Designing a nanobody against archaeal Rpo11

A protein surface that mixes oily and charged side chains poses a chemical dilemma. Covering hydrocarbon is favorable, but taking water away from a charge is costly unless a partner makes up for it. Our site, on the archaeal DNA-directed RNA polymerase subunit Rpo11, spreads such a mixture across helices, strands and loops. Every structure and binding effect we discuss is predicted by computer, and none is measured at the bench.

Here is the target: MKIQVLNHDKNVLEFKMIGERHTLPQLLKTELLANSEVEFVSYKLEHPLDNDSSFILKTKKTDPKKVLIETCKDIIKDLDNFEAAVKSLK

And here is the starting nanobody: QVQLQESGGGLVQAGGSLRLSCAVSGSTSGILKLDWYRQAPGKQRELVASLILGFEAAYADSVKGRFTITRDNAKNTVYLQMNSLKPEDTAVYYCHAVQVDSDNPRTRIRYWGQGTQVTVSS

This is the structural model for those sequences.
């Protein structure tokens, strides 16, 4: 899986997630929407049979690339914490 | 299911270089993170390098500036370029992957390779 940047302006980032249809893109969209710096985020598959997803991310002030990277790090951190908490219930 | 196979380990003199490869096969969509770990004799397994979403690299302090993690999507292969090797880098190096389960996206599936030995002589 790879991210391909299509356009990077001050507050707009357009990118593809290569080889990702809905599972990881939907998780990423949900976590980006929770970030107060995000004005707008959406993804789509350009064609129904594509194996890649295309995103547009708009931010208020912060560089959208920085927002994306921090969101990905938070996703991994939150999943690690959730896994540890579930294991401790045993 | 994801399968990981390491290669490229061996014996090298201090100051030398090695490039480890991890071939990634199977159902690879949903991989959040690809890592290299290492385990020296008598020590706990430690994280060496991570590649988050195929592009954001992070490194242990002990290897920063010497090791580089990269990916070749066309070959489904993750590399660890190891330069300026030291005797303390001697370890078994493991490839590791974290995947989101498509049937339960709150669950992560972890995969380990079998490891490849790196020995750095003084």
């Amino acid at each position: 899986m790879k991210i391909q940047v299509l356009n990077h302006d001050k507050n707009v980032l357009e990118f593809k997630m290569i080889g990702e249809r809905h599972t990881l893109p939907q998780l990423l969209k949900t976590e980006l929407l929770a970030n107060s710096e995000v004005e707008f985020v959406s993804y789509k598959l350009e064609h129904p049979l594509d194996n890649d997803s295309s995103f547009i991310l708009k931010t208020k002030k912060t560089d959208p690339k920085k927002v994306l990277i921090e969101t990905c790090k938070d996703i991994i951190k939150d999943l690690d914490n959730f896994e540890a908490a579930v294991k401790s219930l045993k | 299911q994801v399968q990981l196979q390491e290669s490229g380990g061996g014996l090298v003199q201090a100051g030398g270089s090695l490039r480890l490869s991890c071939a990634v096969s199977g159902s690879t969509s949903g991989i959040l993170k690809l890592d290299w770990y290492r385990q020296a004799p008598g020590k706990q397994r430690e994280l060496v390098a991570s590649l988050i979403l195929g592009f954001e690299a992070a490194y242990a302090d002990s290897v920063k500036g010497r090791f580089t993690i990269t990916r070749d999507n066309a070959k489904n292969t993750v590399y660890l370029q190891m330069n300026s090797l030291k005797p303390e880098d001697t370890a078994v190096y493991y490839c590791h992957a974290v995947q989101v389960d498509s049937d339960n996206p709150r669950t992560r599936i972890r995969y380990w390779g079998q490891g490849t030995q790196v020995t750095v002589s003084s």

Numbering runs sequentially along each chain, without an antibody scheme. Each variant is made from the best design so far, which we call the template, and compared with it. Our first template is the starting nanobody, which has no reliable placement on the target.

We begin in the binder's CDR2 loop with Leu53 to Pro, and predicted affinity falls. Proline restricts the backbone and lacks an amide hydrogen, but neither design docks convincingly, so we have no contacts to explain the loss.

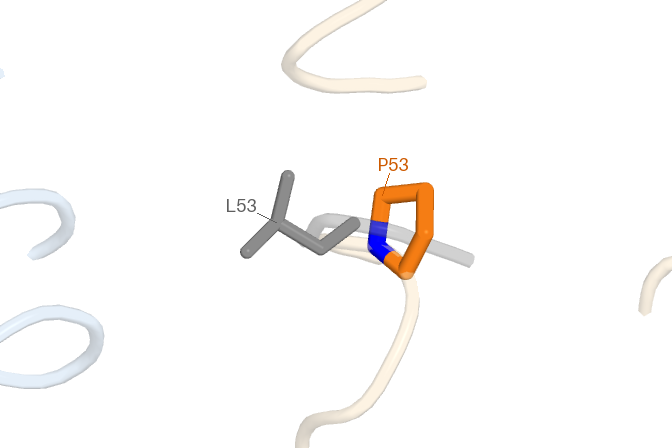
Leu53 to Pro, with the old binder laid onto the new pose, the old side chain gray and the new one orange; target residues, otherwise blue, are too distant to draw. Dashes in these pictures mark polar contacts in a single prediction; the description keeps to bonds found in a majority of the models.

Now we pair Leu53 to Phe with Val100 to Leu in CDR3. Predicted affinity rises sharply, and this becomes the template. A defined complex emerges, with Phe53 nestled among the target's Met1, Ile3, Met17, Leu24, Cys72, Ile75 and Ile76, its backbone hydrogen-bonded to that of Ile3. The binder's Leu100 rests against target Leu79. An aromatic ring plausibly suits so greasy a pocket, but this variant cannot divide the credit between the mutations.

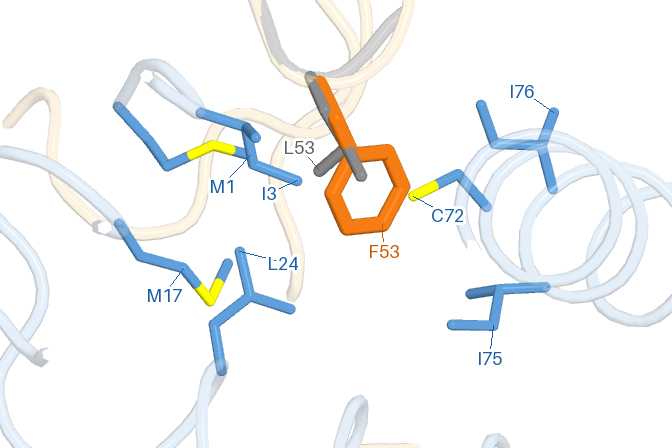
Leu53 to Phe, with target Met1, Ile3, Met17, Leu24, Cys72, Ile75 and Ile76.

Arg110 to His, in CDR3, leaves predicted affinity about level, so we keep the template. Arginine forms salt bridges with the target's Asp80 and Glu83, whereas histidine offers a hydrogen bond to Glu83. The binder's Asn73 and Arg108 lose contacts too, suggesting that these mostly polar interactions contribute little on balance.

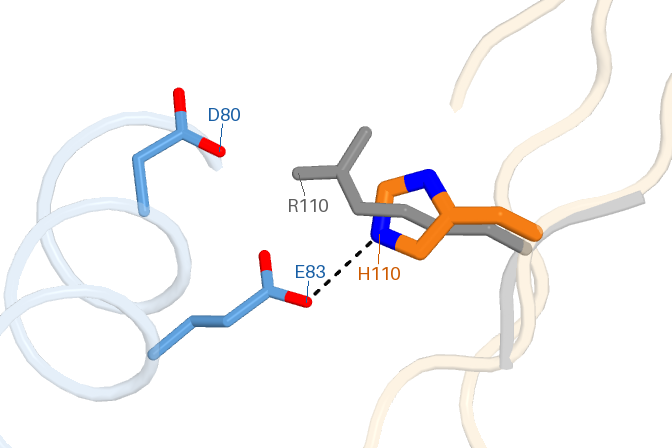
Arg110 to His, beside target Asp80 and Glu83.

With Phe55 to Arg, in CDR2, the variant is far inferior by the score. The ring lies against the target's Ile3, Leu68 and Ile69, and with arginine the binder has no dependable position. A charge is probably a poor cover for that hydrocarbon patch.

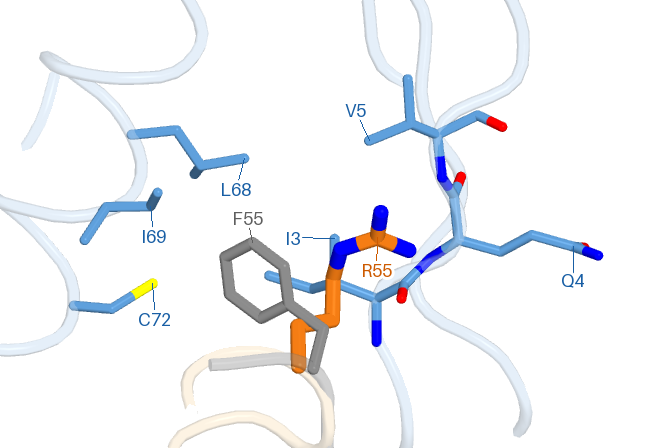
Phe55 to Arg, overlaid on the template's pose, near target Ile3, Val5, Leu68 and Ile69.

When we change Phe53 to Ser, predicted affinity falls steeply. Serine is too small and polar to replace a ring reaching from target Ile3 to Ile76, and the docking becomes uncertain. Because the binder's Leu100 is still present, we learn that it cannot sustain the modelled complex in this variant.

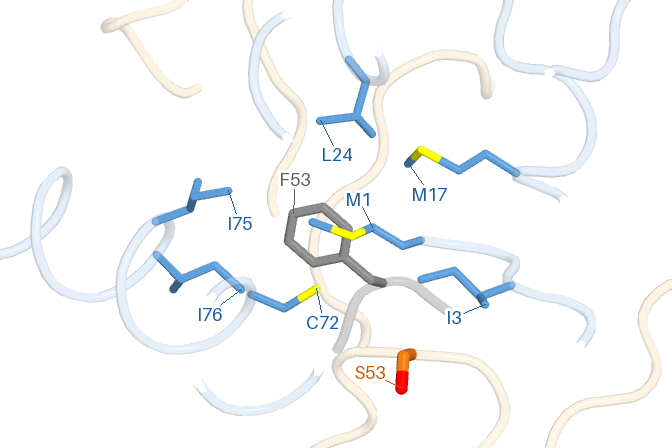
Phe53 to Ser, among target residues including Ile3, Met17, Leu24 and Ile76.

In CDR1 we try Gly30 to Leu, which is superior by the score and is carried forward. The backbone keeps its hydrogen bond to target Glu20, while the new side chain reaches Thr23 and Leu24 on a target helix. Elsewhere, binder Thr107 meets target Phe82, and binder Arg108 loses a hydrogen bond to the backbone of target Leu79. The added nonpolar contact is the likely benefit.

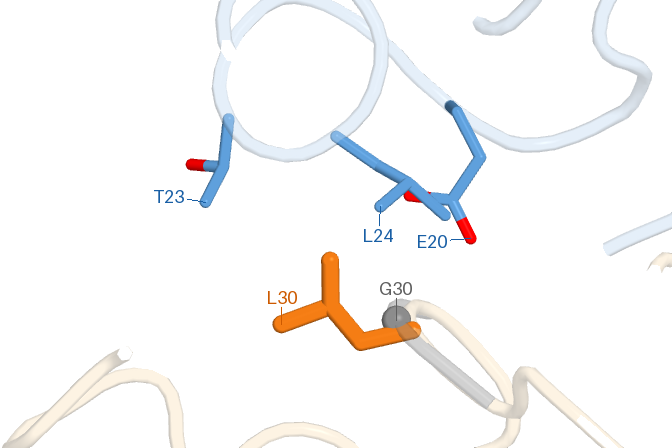
Gly30 to Leu, with target Glu20, Thr23 and Leu24.

Phe53 to Ile makes predicted affinity fall a long way. The ring's seat among the target's Met17, Leu24 and Cys72 gives way to no clear binding mode. Isoleucine is hydrophobic too, so greasiness alone seems insufficient; its shorter, branched shape may fail to fill the pocket.

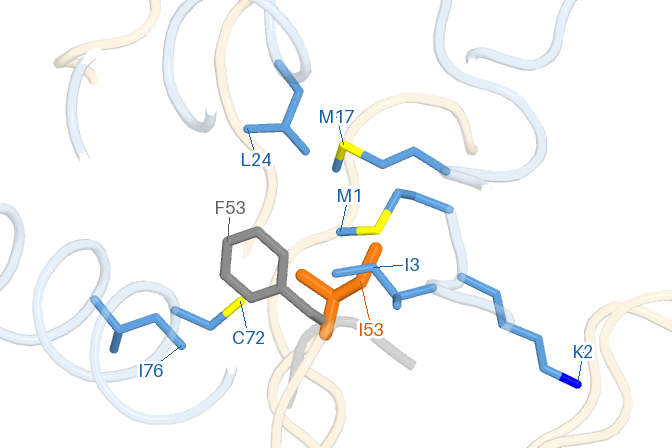
Phe53 to Ile, overlaid on the template's pose, near target Met1, Ile3, Met17, Leu24 and Cys72.

The combination of Leu30 to Tyr and Phe53 to Asn is far inferior by the score. Both original side chains touch target Leu24, and the variant cannot be placed with confidence. Putting a polar amide in the pocket could account for this, although we cannot separate out the tyrosine's effect.

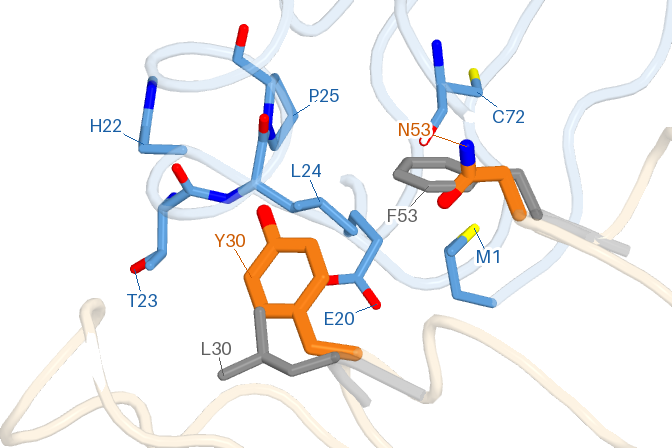
Leu30 to Tyr and Phe53 to Asn, overlaid on the template's pose, near target Met1, Glu20, Thr23, Leu24 and Cys72.

Next comes Gly54 to Ile in CDR2, and predicted affinity falls heavily. Glycine only grazes the target's Met1, Lys2 and Ile3. Isoleucine leans on Met1, but the binder's neighboring Phe53 loses its backbone hydrogen bond to target Ile3 and its packing against Ile3 and Met17. The bulk appears to unseat the ring, and new contacts from binder Phe55 and Arg108 do not compensate.

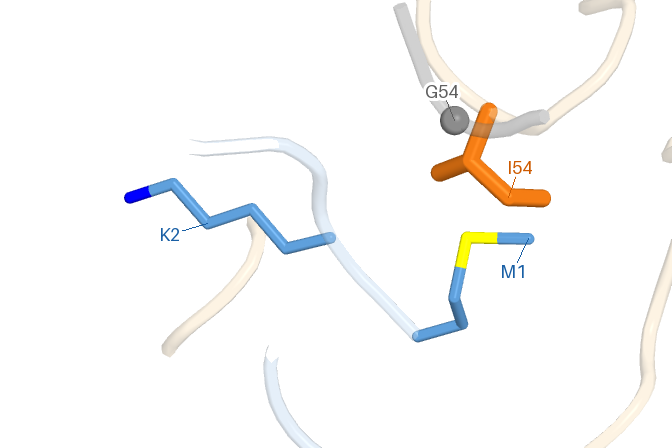
Gly54 to Ile, beside target Met1 and Lys2.

Changing Leu30 to Asp gives a variant inferior by the score. Aspartate keeps the backbone hydrogen bond to target Glu20 and still touches Thr23, but gives up Leu24 and brings a negative charge close to Glu20. Repulsion and lost packing may both matter. Binder Thr107 also leaves target Phe82, while binder Arg71 gains contact with target Met1.

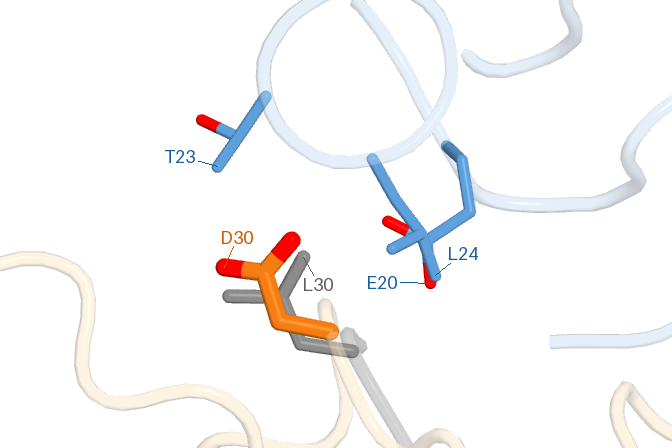
Leu30 to Asp, with target Glu20, Thr23 and Leu24.

For Leu100 to Ser, predicted affinity falls sharply. Leucine covers target Leu79, whereas serine finds no lasting partner. The binder's Leu32 picks up Leu79 and its Phe55 reaches target Cys72, but its Thr107 loses target Phe82. We now have separate evidence that position 100 matters, probably through nonpolar packing.

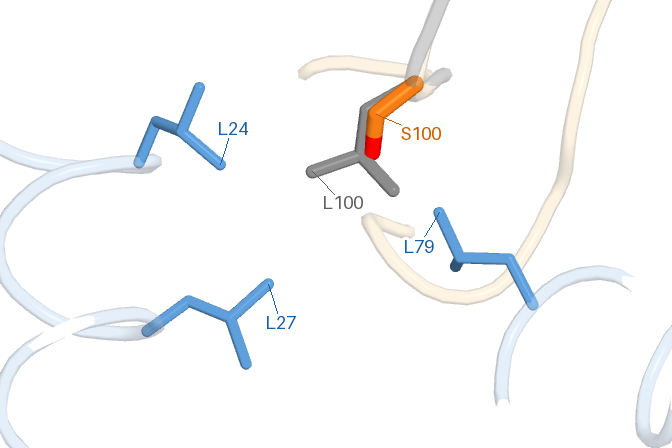
Leu100 to Ser, near target Leu24, Leu27 and Leu79.

With Leu30 to Ser, predicted affinity falls. Serine adds a hydrogen bond to target Glu20 alongside the backbone one, yet abandons Thr23 and Leu24. No like charges are introduced here, so the leucine's packing seems to be worth more than the extra polar bond.

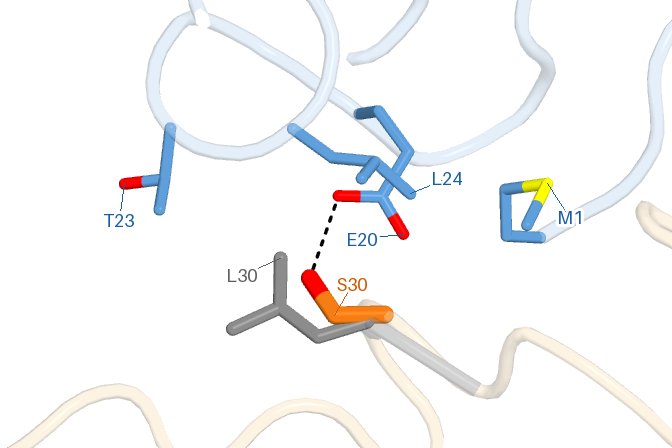
Leu30 to Ser, with target Met1, Glu20, Thr23 and Leu24.

Together, Leu30 to Phe and Phe53 to Tyr are far inferior by the score. The contacts with target Thr23 and the pocket are replaced by no trustworthy arrangement. Tyrosine's hydroxyl may be hard to bury among nonpolar residues, or the ring at 30 may be too bulky; the pair leaves that open.

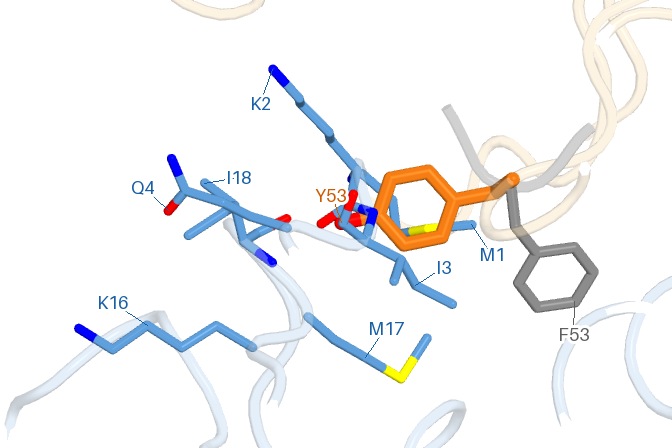
Phe53 to Tyr, overlaid on the template's pose, near target Met1, Ile3, Lys16 and Met17.

In CDR3 we change Pro105 to Leu, and predicted affinity rises, giving us a new template. Proline merely brushes target Leu79, while leucine settles against target Thr23, which the binder's Leu30 also touches. Better packing or a freer backbone could be responsible. The gain comes even though binder Arg110 loses its salt bridge to target Asp80.

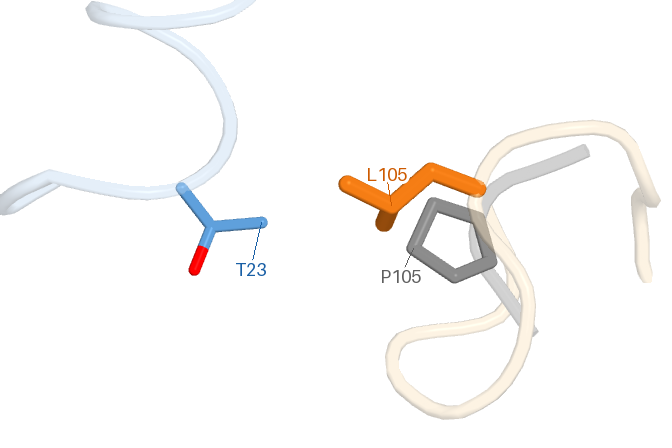
Pro105 to Leu, beside target Thr23.

Lys33 to Tyr, in CDR1, proves far inferior by the score. Lysine lies against target Ile76, a reminder that much of its side chain is hydrocarbon. With tyrosine the complex is poorly defined, perhaps because a rigid ring cannot fit where a flexible chain does.

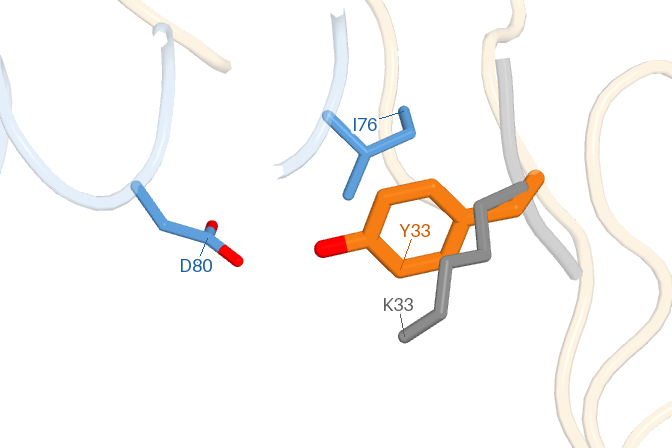
Lys33 to Tyr, near target Ile76 and Asp80.

Next door we try Leu32 to Phe, and predicted affinity falls greatly. Leucine touches target Leu24, but the ring meets Ile76 and Leu79 instead. Binder Lys33 loses its own contact with Ile76, and binder Asn73 its hydrogen bond to target Lys2. Although binder Phe55 gains target Cys72, the larger residue seems to disturb an established fit.

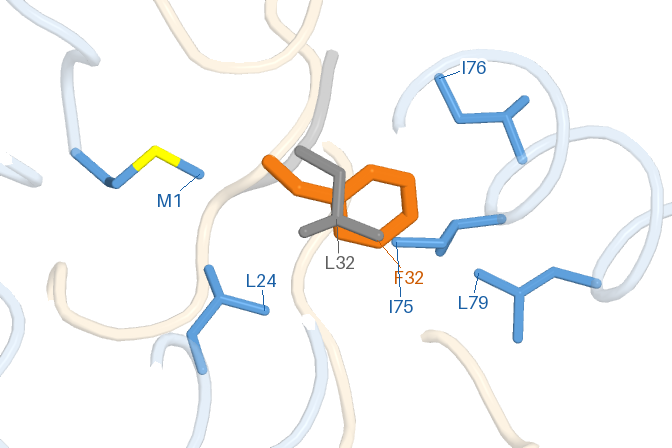
Leu32 to Phe, with target Met1, Leu24, Ile75, Ile76 and Leu79.

Phe53 to Ser returns on the current template and is again far inferior by the score. Without the ring in the target's pocket, no convincing complex forms. The leucines gained at binder positions 30 and 105 evidently cannot stand in for it.

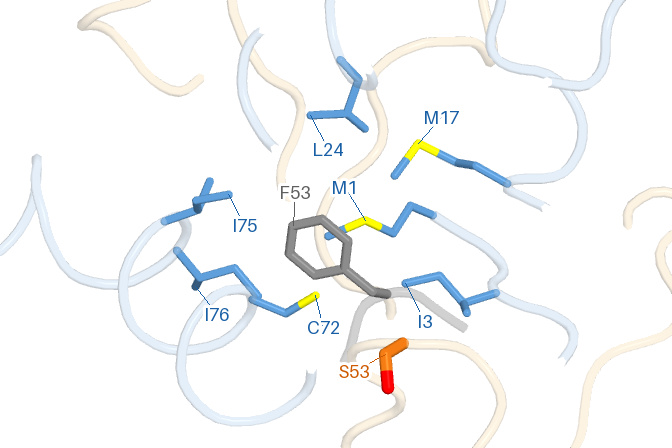
Phe53 to Ser, among target residues including Met1, Ile3, Cys72 and Ile75.

On changing Leu32 to Lys, we see predicted affinity fall steeply. Leucine's contact with target Leu24 gives way to an uncertain placement of the whole binder. A likely reason is the cost of bringing a charged amine into hydrophobic surroundings.

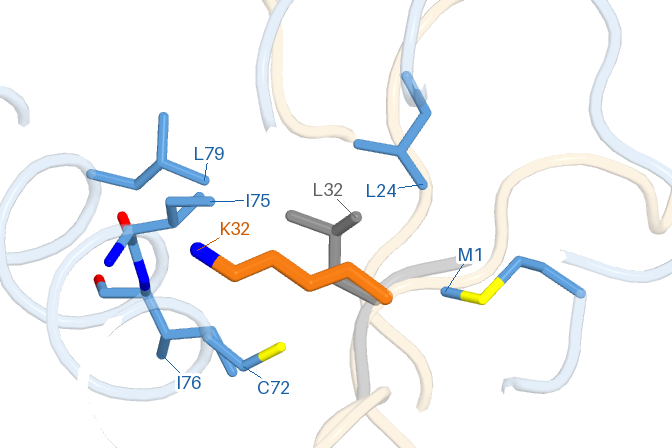
Leu32 to Lys, overlaid on the template's pose, near target Leu24, Ile75, Ile76 and Leu79.

The variant with Gly54 to Asn and Arg110 to Tyr is inferior by the score. Where glycine hardly meets the target, asparagine hydrogen-bonds to the Met1 backbone and touches Lys2, but the binder's framework residues Arg71 and Asn73 lose their hydrogen bonds to those same partners. Tyrosine forfeits the salt bridge to target Glu83 without a steady replacement, while binder Phe55 gains target Val5 and Lys65. Either mutation could be responsible, and neither is kept.

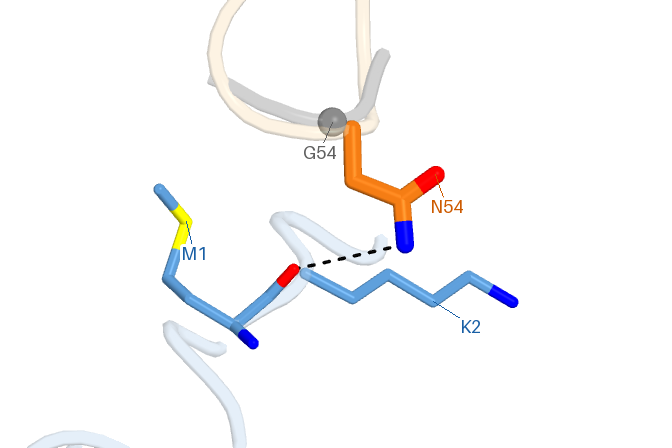
Gly54 to Asn, beside target Met1 and Lys2.

Our best design therefore carries Gly30 to Leu, Leu53 to Phe, Val100 to Leu and Pro105 to Leu. It is far superior to the start by the score, and its interface is predicted with confidence.

Its sequence is: QVQLQESGGGLVQAGGSLRLSCAVSGSTSLILKLDWYRQAPGKQRELVASLIFGFEAAYADSVKGRFTITRDNAKNTVYLQMNSLKPEDTAVYYCHAVQLDSDNLRTRIRYWGQGTQVTVSS

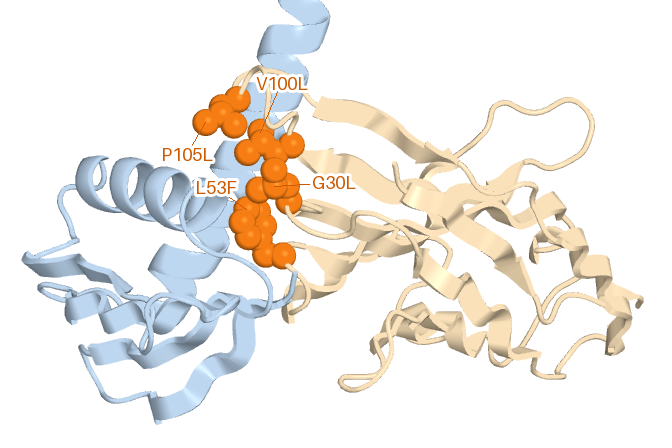
The whole final complex, with the target pale blue, the binder pale orange and the side chains that differ from the start as orange spheres.

So what does this target want? Above all, the predictions favor phenylalanine at binder position 53, filling the pocket between the target's strands and helices and pairing its backbone with target Ile3. Around it they favor nonpolar contacts: Phe55 on the target's Ile3, Leu68 and Ile69, Leu32 on its Leu24, Leu100 on its Leu79, and the flexible Lys33 on its Ile76. Leucines at binder positions 30 and 105 extend that coverage to target Thr23, and glycine at 54 appears to leave room for the central ring to seat.

The binder's Arg108 and Arg110 complement the target's Asp80 and Glu83, though histidine at 110 does about as well where it is tried. The predictions argue against charges at binder positions 32 and 55, an acid at 30, serine at 30, 53 or 100, and isoleucine at 53. They also argue against extra bulk at 32, 33 and 54, even when it is hydrophobic. What they favor is a nonpolar side chain sized to each nonpolar space, with charged groups kept beside suitable partners.